# Editing a minibinder against the IclR-ED domain of YiaJ

The target was the IclR-ED domain of the DNA-binding transcriptional repressor YiaJ from *Escherichia coli*.

Target sequence: IIHIAAPHLEALNIATGETINFSSREDDHAILIYKLEPTTGMLRTRAYIGQHMPLYCSAMGKIYMAFGHPDYVKSYWESHQHEIQPLTRNTITELPAMFDELAHIRESGAAMDREENELGVSCIAVPVFDIHGRVPYAVSISLSTSRLKQVGEKNLLKPLRETAQAISNELGF

Starting binder: NDESDEGLTPAEKAYKARFRRAMQERYAFLMEAAKNNIEENAEKGEEEEVEEQMEFAKQYTLEFEAVMKALSQ

This is the structural model for those sequences.
């Protein structure tokens, strides 16, 4: 999969200059499987290749919850309640609020991490579909919140969706 | 002016060329983003946001020109 995705992710990284993340879903975690550092920006996120990331606190994690089995999120909350922490004042820690968030993600096809994992950092994520219409992977752009406001969410989301669509096409979707 | 390339290895020249192209692509992206933001905010009557985006576009151009000048030295 990395061999297929990498050319598309590299083009996105060059065009936007921003951090690009590519993850896979493994059970109750997202695993970062490819990461491109910003080409001209100074922000470096803490995420590293091979990191197992909780689903509740990242844009890519919310993609997996939104496009996965409909009953999963409640089970995830029940199983992981003791691990769900307010990492920032913006972290979604309440199940009803997460249900609302995931409904919006399903409608728009994109997820936002609005300083939910780290203050000053925002992420935009979109799903990658396989031939069966499942979401085994996700792509995200990470950048400072101030830079996101400067460039505009829509301007980043457009090439991000195009990149994810190109990867999904190669997977047969 | 190719004098800035004097004494560079082929690998260093290739890296410099890739960097120049990446900066050109990023500049094009940022200017299109500024254009889109200006158009959207102008339609909404958001004059302060339009002026801010115009200032960002000026800064993108100044930064791009500085980078291109540095690469030609």

All structures and shifts in binding described here were computed, and none was checked by experiment.

## Variant 1

The double edit p.Arg18Lys/p.Ala57Gly ranked far worse than the starting binder, which remained the template. Neither binder Arg18 in helix 1 nor Ala57 in helix 2 had steadily touched the target, yet the variant could not be placed on it reliably. Glycine may have destabilized helix 2, but the two edits were not separated.

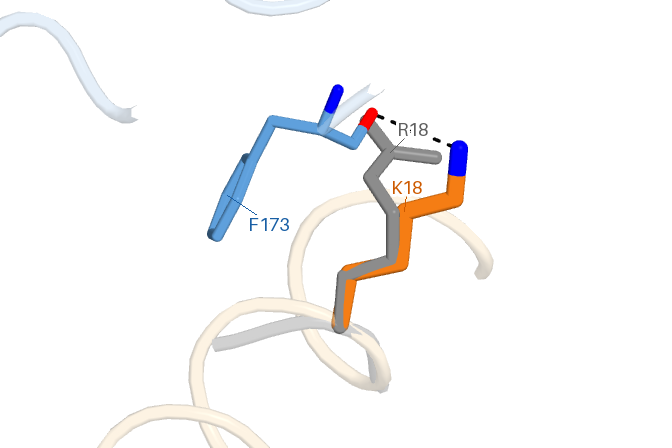
Binder p.Arg18Lys, with the old binder overlaid on the new pose, the old side chain in gray, the new one in orange and target Phe173 in blue. Only one of the repeated predictions is pictured each time, with dashes for its possible hydrogen bonds; the description keeps to bonds found in a majority of the models.

## Variant 2

With p.Arg26Asn/p.Asn41Tyr/p.Phe56Tyr, the design ranked far better and became the template. In helix 1, binder Arg26 had hydrogen-bonded to and rested against target Thr40, but it also lay near the like charge of target Arg147. Neutral Asn26 kept both Thr40 contacts and added hydrogen bonds to the backbone of target Ala15 and Thr16. Nearby, binder Ala22 settled against target Ile14, and binder Tyr27 against target Thr40.

Binder position 41 made no lasting contact before or after, and Tyr56 in helix 2 lay against target Gln150 as phenylalanine had. New backbone bonds and relief of charge repulsion made Asn26 the likeliest contributor, although the edits were tested together.

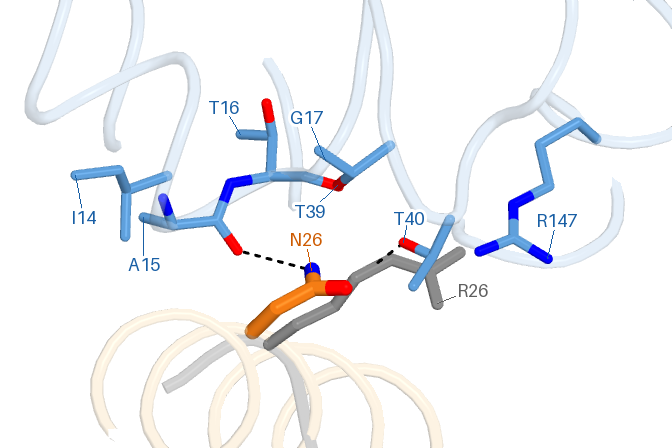
Binder p.Arg26Asn among target Ile14 to Gly17, Thr39, Thr40 and Arg147.

## Variant 3

The combination p.Glu25Ile/p.Gln53Tyr/p.Tyr56His ranked worse and was dropped. Binder Ile25 in helix 1 extended glutamate's contact with target Ile14 to target Ala15. In helix 2, Gln53 had bonded to the backbone of target Gln150, whereas Tyr53 bonded to that of target Lys149 and leaned on Gln150. Binder His56 still touched Gln150, but binder Asn37 lost its bond to that residue's backbone. The rearrangement around Gln150 was a plausible cost, though no edit was isolated.

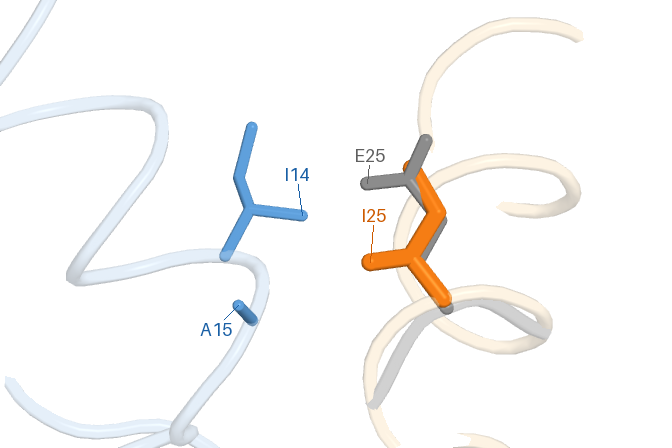
Binder p.Glu25Ile beside target Ile14 and Ala15.

## Variant 4

Introducing p.Tyr27Glu/p.Leu30Asp gave a design that ranked far worse than the template. Binder Tyr27 had rested on target Thr40, while Leu30 had grazed target Thr40, Arg147 and Val151. No dependable bound arrangement emerged for the variant. Two carboxylates on this face of helix 1 may have been costly to withdraw from water, and aspartate also supports helices poorly.

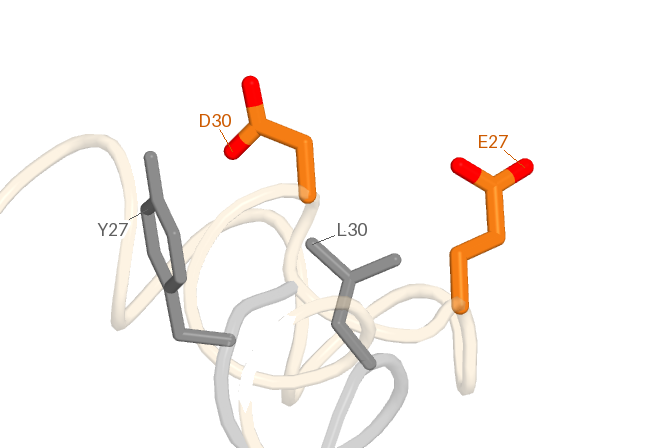
Binder p.Tyr27Glu/p.Leu30Asp, with the old binder overlaid on the new pose and no target residue near enough to draw.

## Variant 5

The edit p.Glu3Pro left the ranking about the same and was not kept. Binder position 3 lay in the N-terminal loop, where neither residue engaged the target steadily. Losing a charge and restricting the backbone there apparently mattered little.

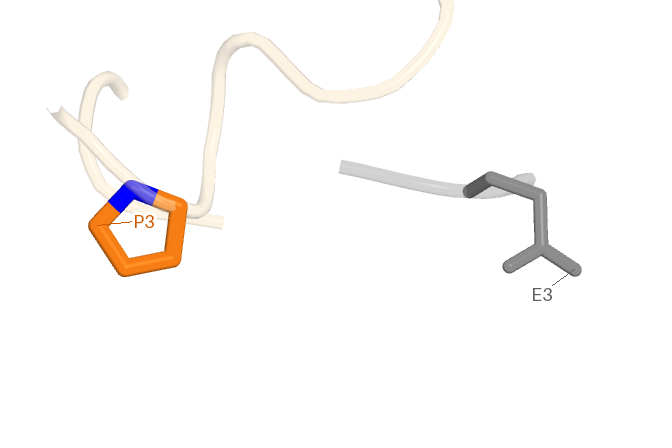
Binder p.Glu3Pro, with the old binder superposed on the new pose and no target residue in range.

## Variant 6

On its own, p.Tyr56Thr ranked worse, so tyrosine stayed. Binder Thr56 still touched target Gln150, but binder Tyr60 lost its hydrogen bond to that residue, and Asn37 lost its bond to the Gln150 backbone. Binder Ala22 also left target Ile14, while binder Phe29 gained target Pro159. A small polar side chain may have given the surrounding contacts less support than the ring had.

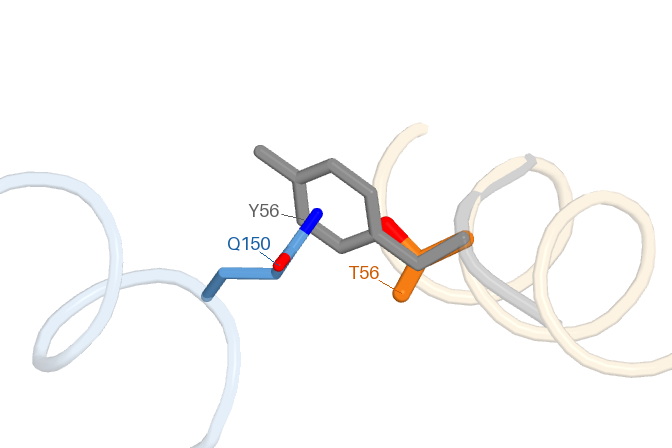
Binder p.Tyr56Thr next to target Gln150.

## Variant 7

The pair p.Tyr15Ala/p.Leu62Gln ranked better, and both edits entered the template. Binder positions 15 in helix 1 and 62 in helix 2 had no persistent target contact in either form, so the interface did not explain the gain. Alanine's preference for helices or glutamine's tolerance of water might have helped the binder's own fold.

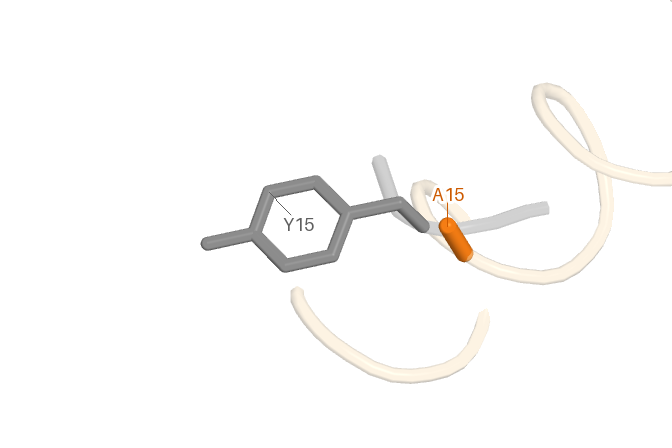
Binder p.Tyr15Ala, with no target residue close enough to appear.

## Variant 8

After p.Asn37Gly, the design ranked far worse than the template. From helix 1, binder Asn37 had hydrogen-bonded to the backbone of target Gln150 and Val151, and also to target Asn155. Glycine made none of these bonds. Binder Ala22 and Tyr27 lost their packing too, and new packing by binder Met23 and Tyr60 did not compensate. The amide, able to both donate and accept hydrogen bonds, appeared to be a central anchor, although glycine may also have loosened the helix.

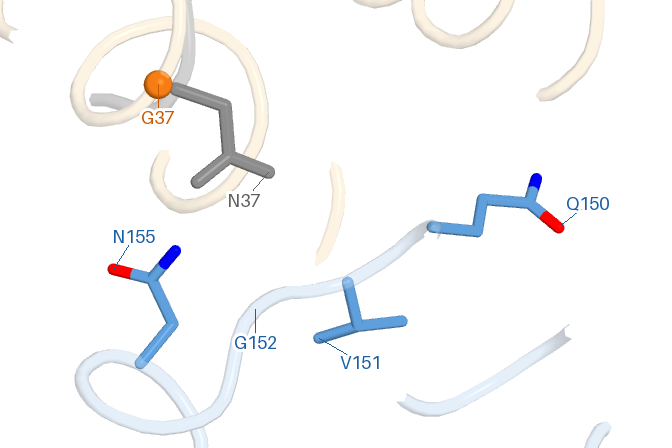
Binder p.Asn37Gly facing target Gln150, Val151, Gly152 and Asn155.

## Variant 9

The variant carrying p.Glu25Lys/p.Asn26Met ranked worse and was set aside. Binder Glu25 had lain against target Ile14 and Ala15, whereas lysine only brushed the latter. Binder Met26 spread over target Ala15, Thr16, Gly17 and Thr40 but formed none of asparagine's hydrogen bonds. Nonpolar bulk was probably a poor partner for the backbone groups there, though the lysine could have shared the blame.

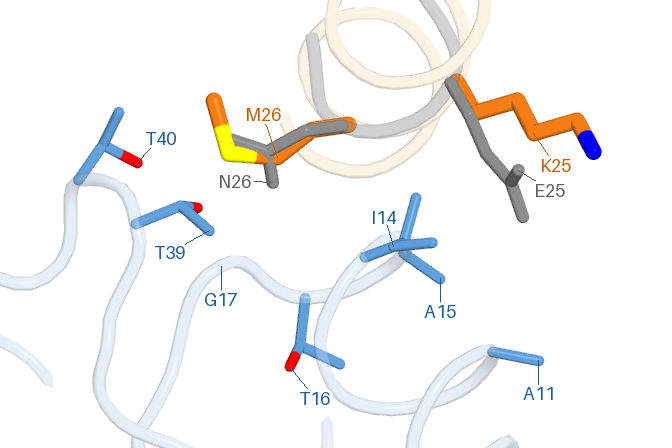
Binder p.Glu25Lys/p.Asn26Met with target Ala11, Ile14 to Gly17, Thr39 and Thr40.

## Variant 10

With p.Tyr56Ile, the design ranked about level with the template, which kept tyrosine. Binder Ile56 maintained the packing against target Gln150, and binder Met23, Phe29 and Tyr60 gained packing against target Thr39, Pro159 and Gln150, respectively. Binder Asn37 lost its bond to the Gln150 backbone, as it had with Thr56, so that loss alone was unlikely to explain variant 6. Position 56 seemed to need nonpolar bulk more than an aromatic ring.

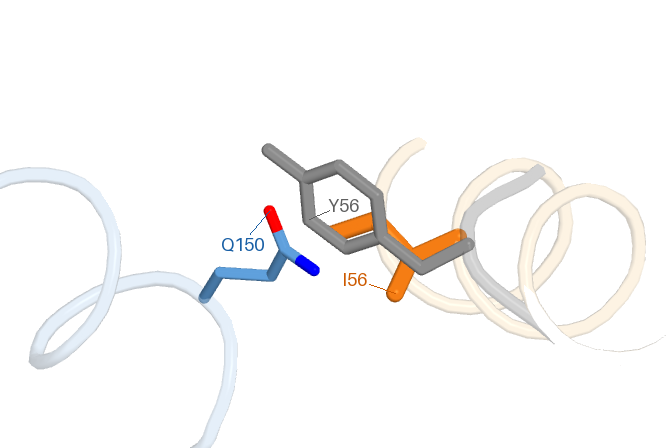
Binder p.Tyr56Ile alongside target Gln150.

## Variant 11

Together, p.Ala15Tyr/p.Glu25Ile/p.Asn26Arg ranked worse, leaving the template unchanged. Binder Tyr15 made no stable contact, and Ile25 covered target Ile14 and Ala15 as glutamate had. Binder Arg26 bonded to target Thr39 and the backbone of target Asn13, Ile14 and Ala15, but gave up asparagine's bonds to Thr16 and Thr40. Binder Tyr27 also slipped off Thr40. The placement of the bonds may have mattered more than their abundance, although reversing the earlier edit at binder position 15 was another possible cost.

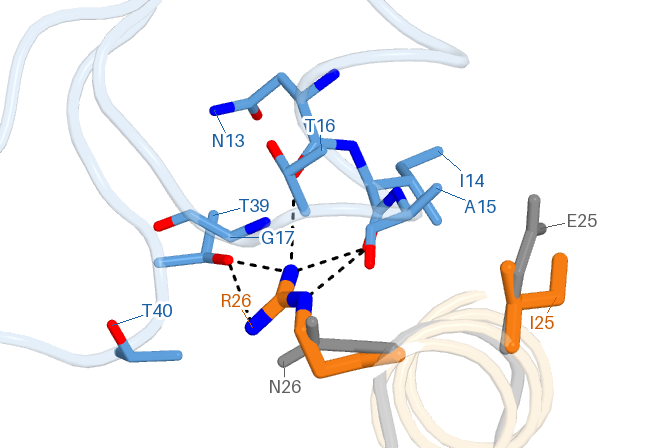
Binder p.Glu25Ile/p.Asn26Arg near target Asn13 to Gly17, Thr39 and Thr40.

## Variant 12

The set p.Asn26Ser/p.Gln53Asn/p.Tyr56Asn ranked worse and was discarded. Binder Ser26 kept the hydrogen bond to target Thr40 but not those to the target backbone. Binder Asn53 only skimmed target Gln150, losing glutamine's backbone bond, while Asn56 both touched and bonded to Gln150. Binder Lys44 also came near the like charge of target Lys154. All three side chains had shrunk, so lost reach was a reasonable explanation, without singling out one edit.

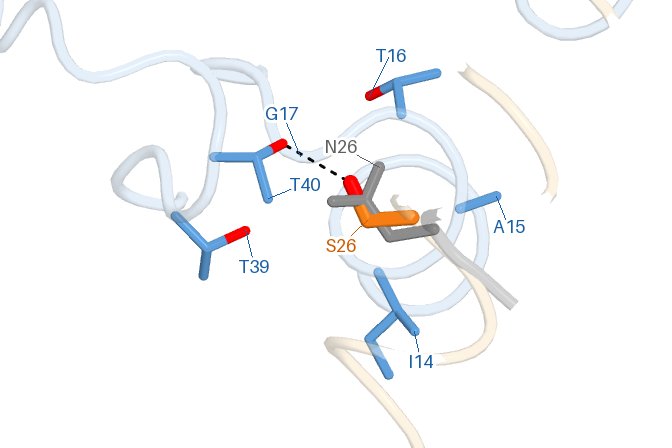
Binder p.Asn26Ser opposite target Ile14 to Gly17, Thr39 and Thr40.

## Variant 13

Compared with the template, p.Glu25Ile/p.Ala33Met/p.Tyr60Thr ranked worse. Binder Ile25 kept glutamate's partners. In helix 1, Met33 retained alanine's packing and backbone hydrogen bond with target Asn155 and also reached target Val151, while binder Phe29 lost contact with both. In helix 2, Thr60 lacked tyrosine's bond to target Gln150. Methionine may have crowded out Phe29, or the missing bond may have dominated. A new salt bridge from binder Glu52 to target Lys149 did not make up the difference.

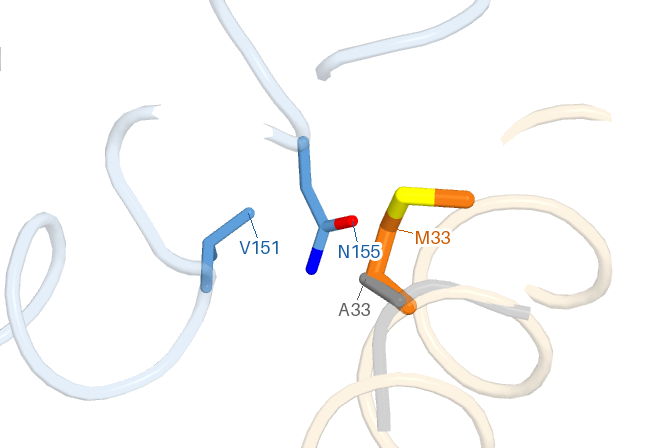
Binder p.Ala33Met beside target Val151 and Asn155.

## Variant 14

The edits p.Asn1Ser/p.Asn26Arg/p.Lys44Glu ranked worse and were not carried forward. Binder positions 1 and 44 had no consistent target partner before or after. Binder Arg26 bonded to target Thr39 and the Ile14 backbone in place of asparagine's partners. Binder Ala22 and Glu25 came away from target Ile14, and Tyr27 from target Thr40. The resemblance to variant 11 suggested that the long arginine disturbed its neighbors' fit.

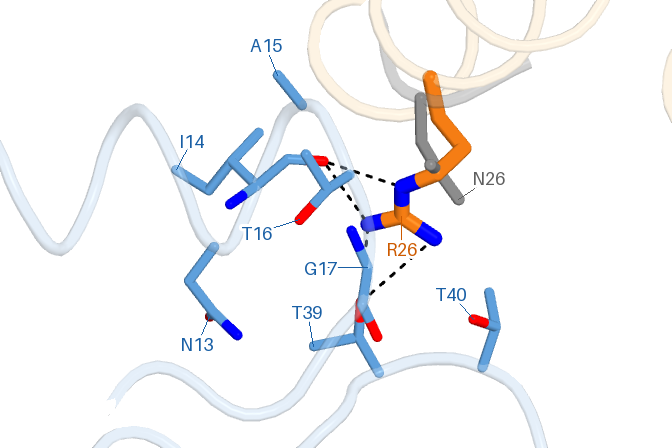
Binder p.Asn26Arg with target Asn13 to Gly17, Thr39 and Thr40.

## Variant 15

The single edit p.Asn26Gln ranked worse, and asparagine was retained. Binder Gln26 bonded to target Thr39, Thr40 and the Ile14 backbone, but no longer to the backbone of target Ala15 and Thr16. Binder Ala22 and Glu25 lost target Ile14, and binder Phe29 lost target Ala15. Since glutamine carries the same amide one methylene farther out, this was the clearest sign that length mattered at position 26.

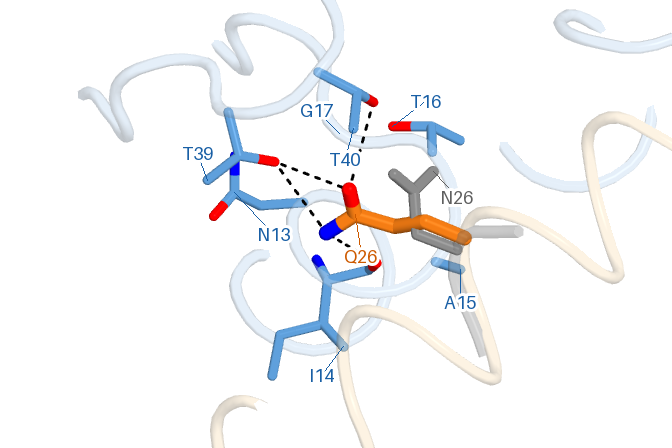
Binder p.Asn26Gln among target Asn13 to Gly17, Thr39 and Thr40.

## Variant 16

A design with p.Leu30Tyr/p.Ala33Tyr ranked far worse, and the template stood. Binder Leu30 had made only glancing contact with the target, while Ala33 had sat against target Asn155. With both tyrosines present, the model found no trustworthy placement. The rings probably left helix 1 too little room to approach, though either alone might have been responsible.

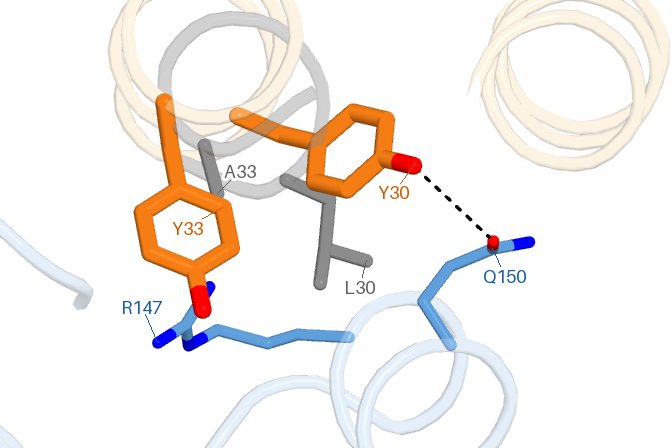
Binder p.Leu30Tyr/p.Ala33Tyr near target Arg147 and Gln150, with the old binder overlaid on the new pose.

## Variant 17

Tested alone, p.Glu25Ile ranked slightly better and joined the template. Binder position 25 lay against target Ile14 and Ala15 both before and after, so the small gain may have come from matching a nonpolar patch with a nonpolar side chain. This suggested that the accompanying edits had caused the declines in variants 3, 11 and 13.

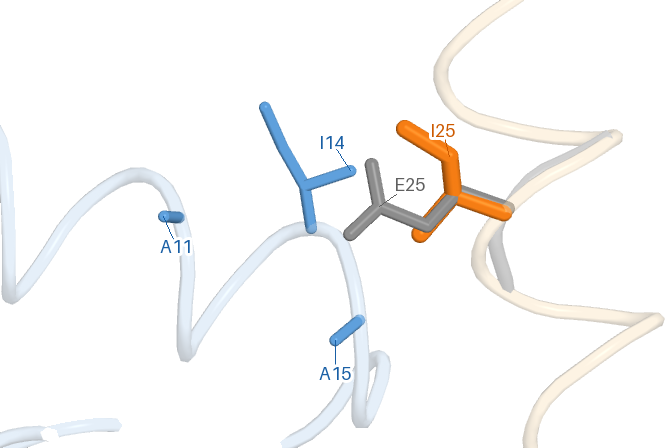
Binder p.Glu25Ile next to target Ala11, Ile14 and Ala15.

## Variant 18

Against the updated template, p.Asp2Leu/p.Asn26Lys/p.Gln62Leu ranked worse. Binder positions 2 and 62 remained without steady target contacts. Binder Lys26 bonded to target Thr40 and the Thr39 backbone but left the backbone of target Ala15 and Thr16, and binder Ala22 and Tyr27 lost their packing. This fitted the other replacements of Asn26, although restoring Leu62 could also have contributed.

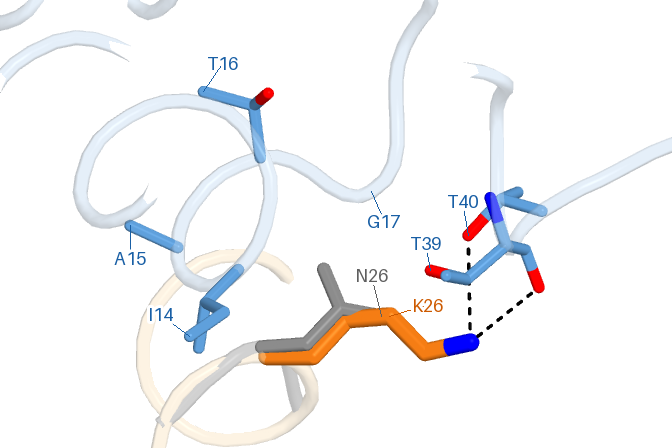
Binder p.Asn26Lys facing target Ile14 to Gly17, Thr39 and Thr40.

## Variant 19

The edit p.Tyr60Val ranked worse and was not adopted. Binder Tyr60 had hydrogen-bonded to target Gln150, whereas valine made no lasting contact. At target Thr40, packing by binder Met23 replaced that by Tyr27. Like threonine in variant 13, valine was probably too short to span the gap from helix 2.

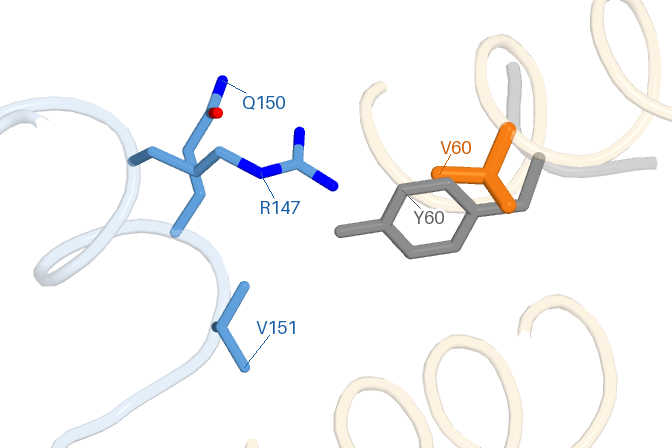
Binder p.Tyr60Val with target Arg147, Gln150 and Val151.

## The resulting design

Variant 17 was the best overall. It carried p.Tyr15Ala/p.Glu25Ile/p.Arg26Asn/p.Asn41Tyr/p.Phe56Tyr/p.Leu62Gln, ranked far better than the start and had a confidently predicted interface.

Final binder: NDESDEGLTPAEKAAKARFRRAMQINYAFLMEAAKNNIEEYAEKGEEEEVEEQMEYAKQYTQEFEAVMKALSQ

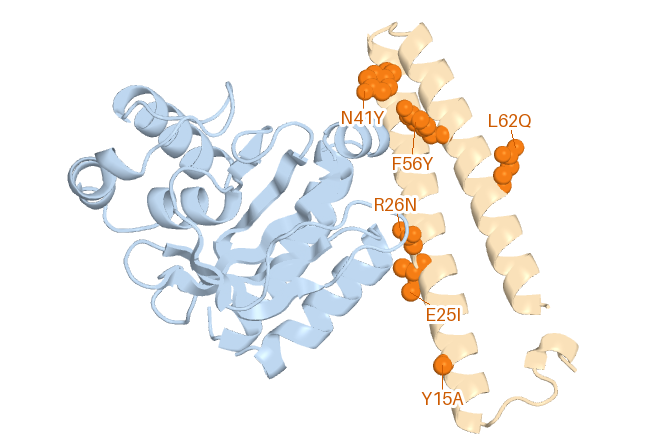
The whole final complex, with the target in pale blue, the binder in pale orange and side chains that differ from the start as orange spheres.

## What the predictions favored

The predictions favored two asparagines on binder helix 1 that bonded to the target's backbone: Asn26 at target Ala15 and Thr16, and Asn37 at target Gln150 and Val151. These also bonded to target Thr40 and Asn155, respectively. Beside target Ile14 and Ala15, isoleucine was slightly preferred to glutamate at binder position 25.

Binder Phe29 bridged the target's surfaces around Ala15 and Asn155, flanked by packing from binder Ala22, Tyr27 and the small Ala33. Binder Asn36 bonded to target Asn155, and Glu40 formed a salt bridge with target Lys154. None of these supporting residues was edited alone, so their individual worth remained uncertain.

On helix 2, the favored arrangement surrounded target Gln150 with binder Gln53, a sizeable packing residue such as tyrosine or isoleucine at 56, and the long hydrogen-bonding Tyr60.

The predictions disfavored longer, shorter or positively charged replacements for binder Asn26, glycine at 37, threonine at 56 and short side chains at 60. They strongly disfavored paired acids at 27 and 30, paired tyrosines at 30 and 33, and Lys18 combined with Gly57. New contacts generally did not repay the loss of the asparagines' bonding networks.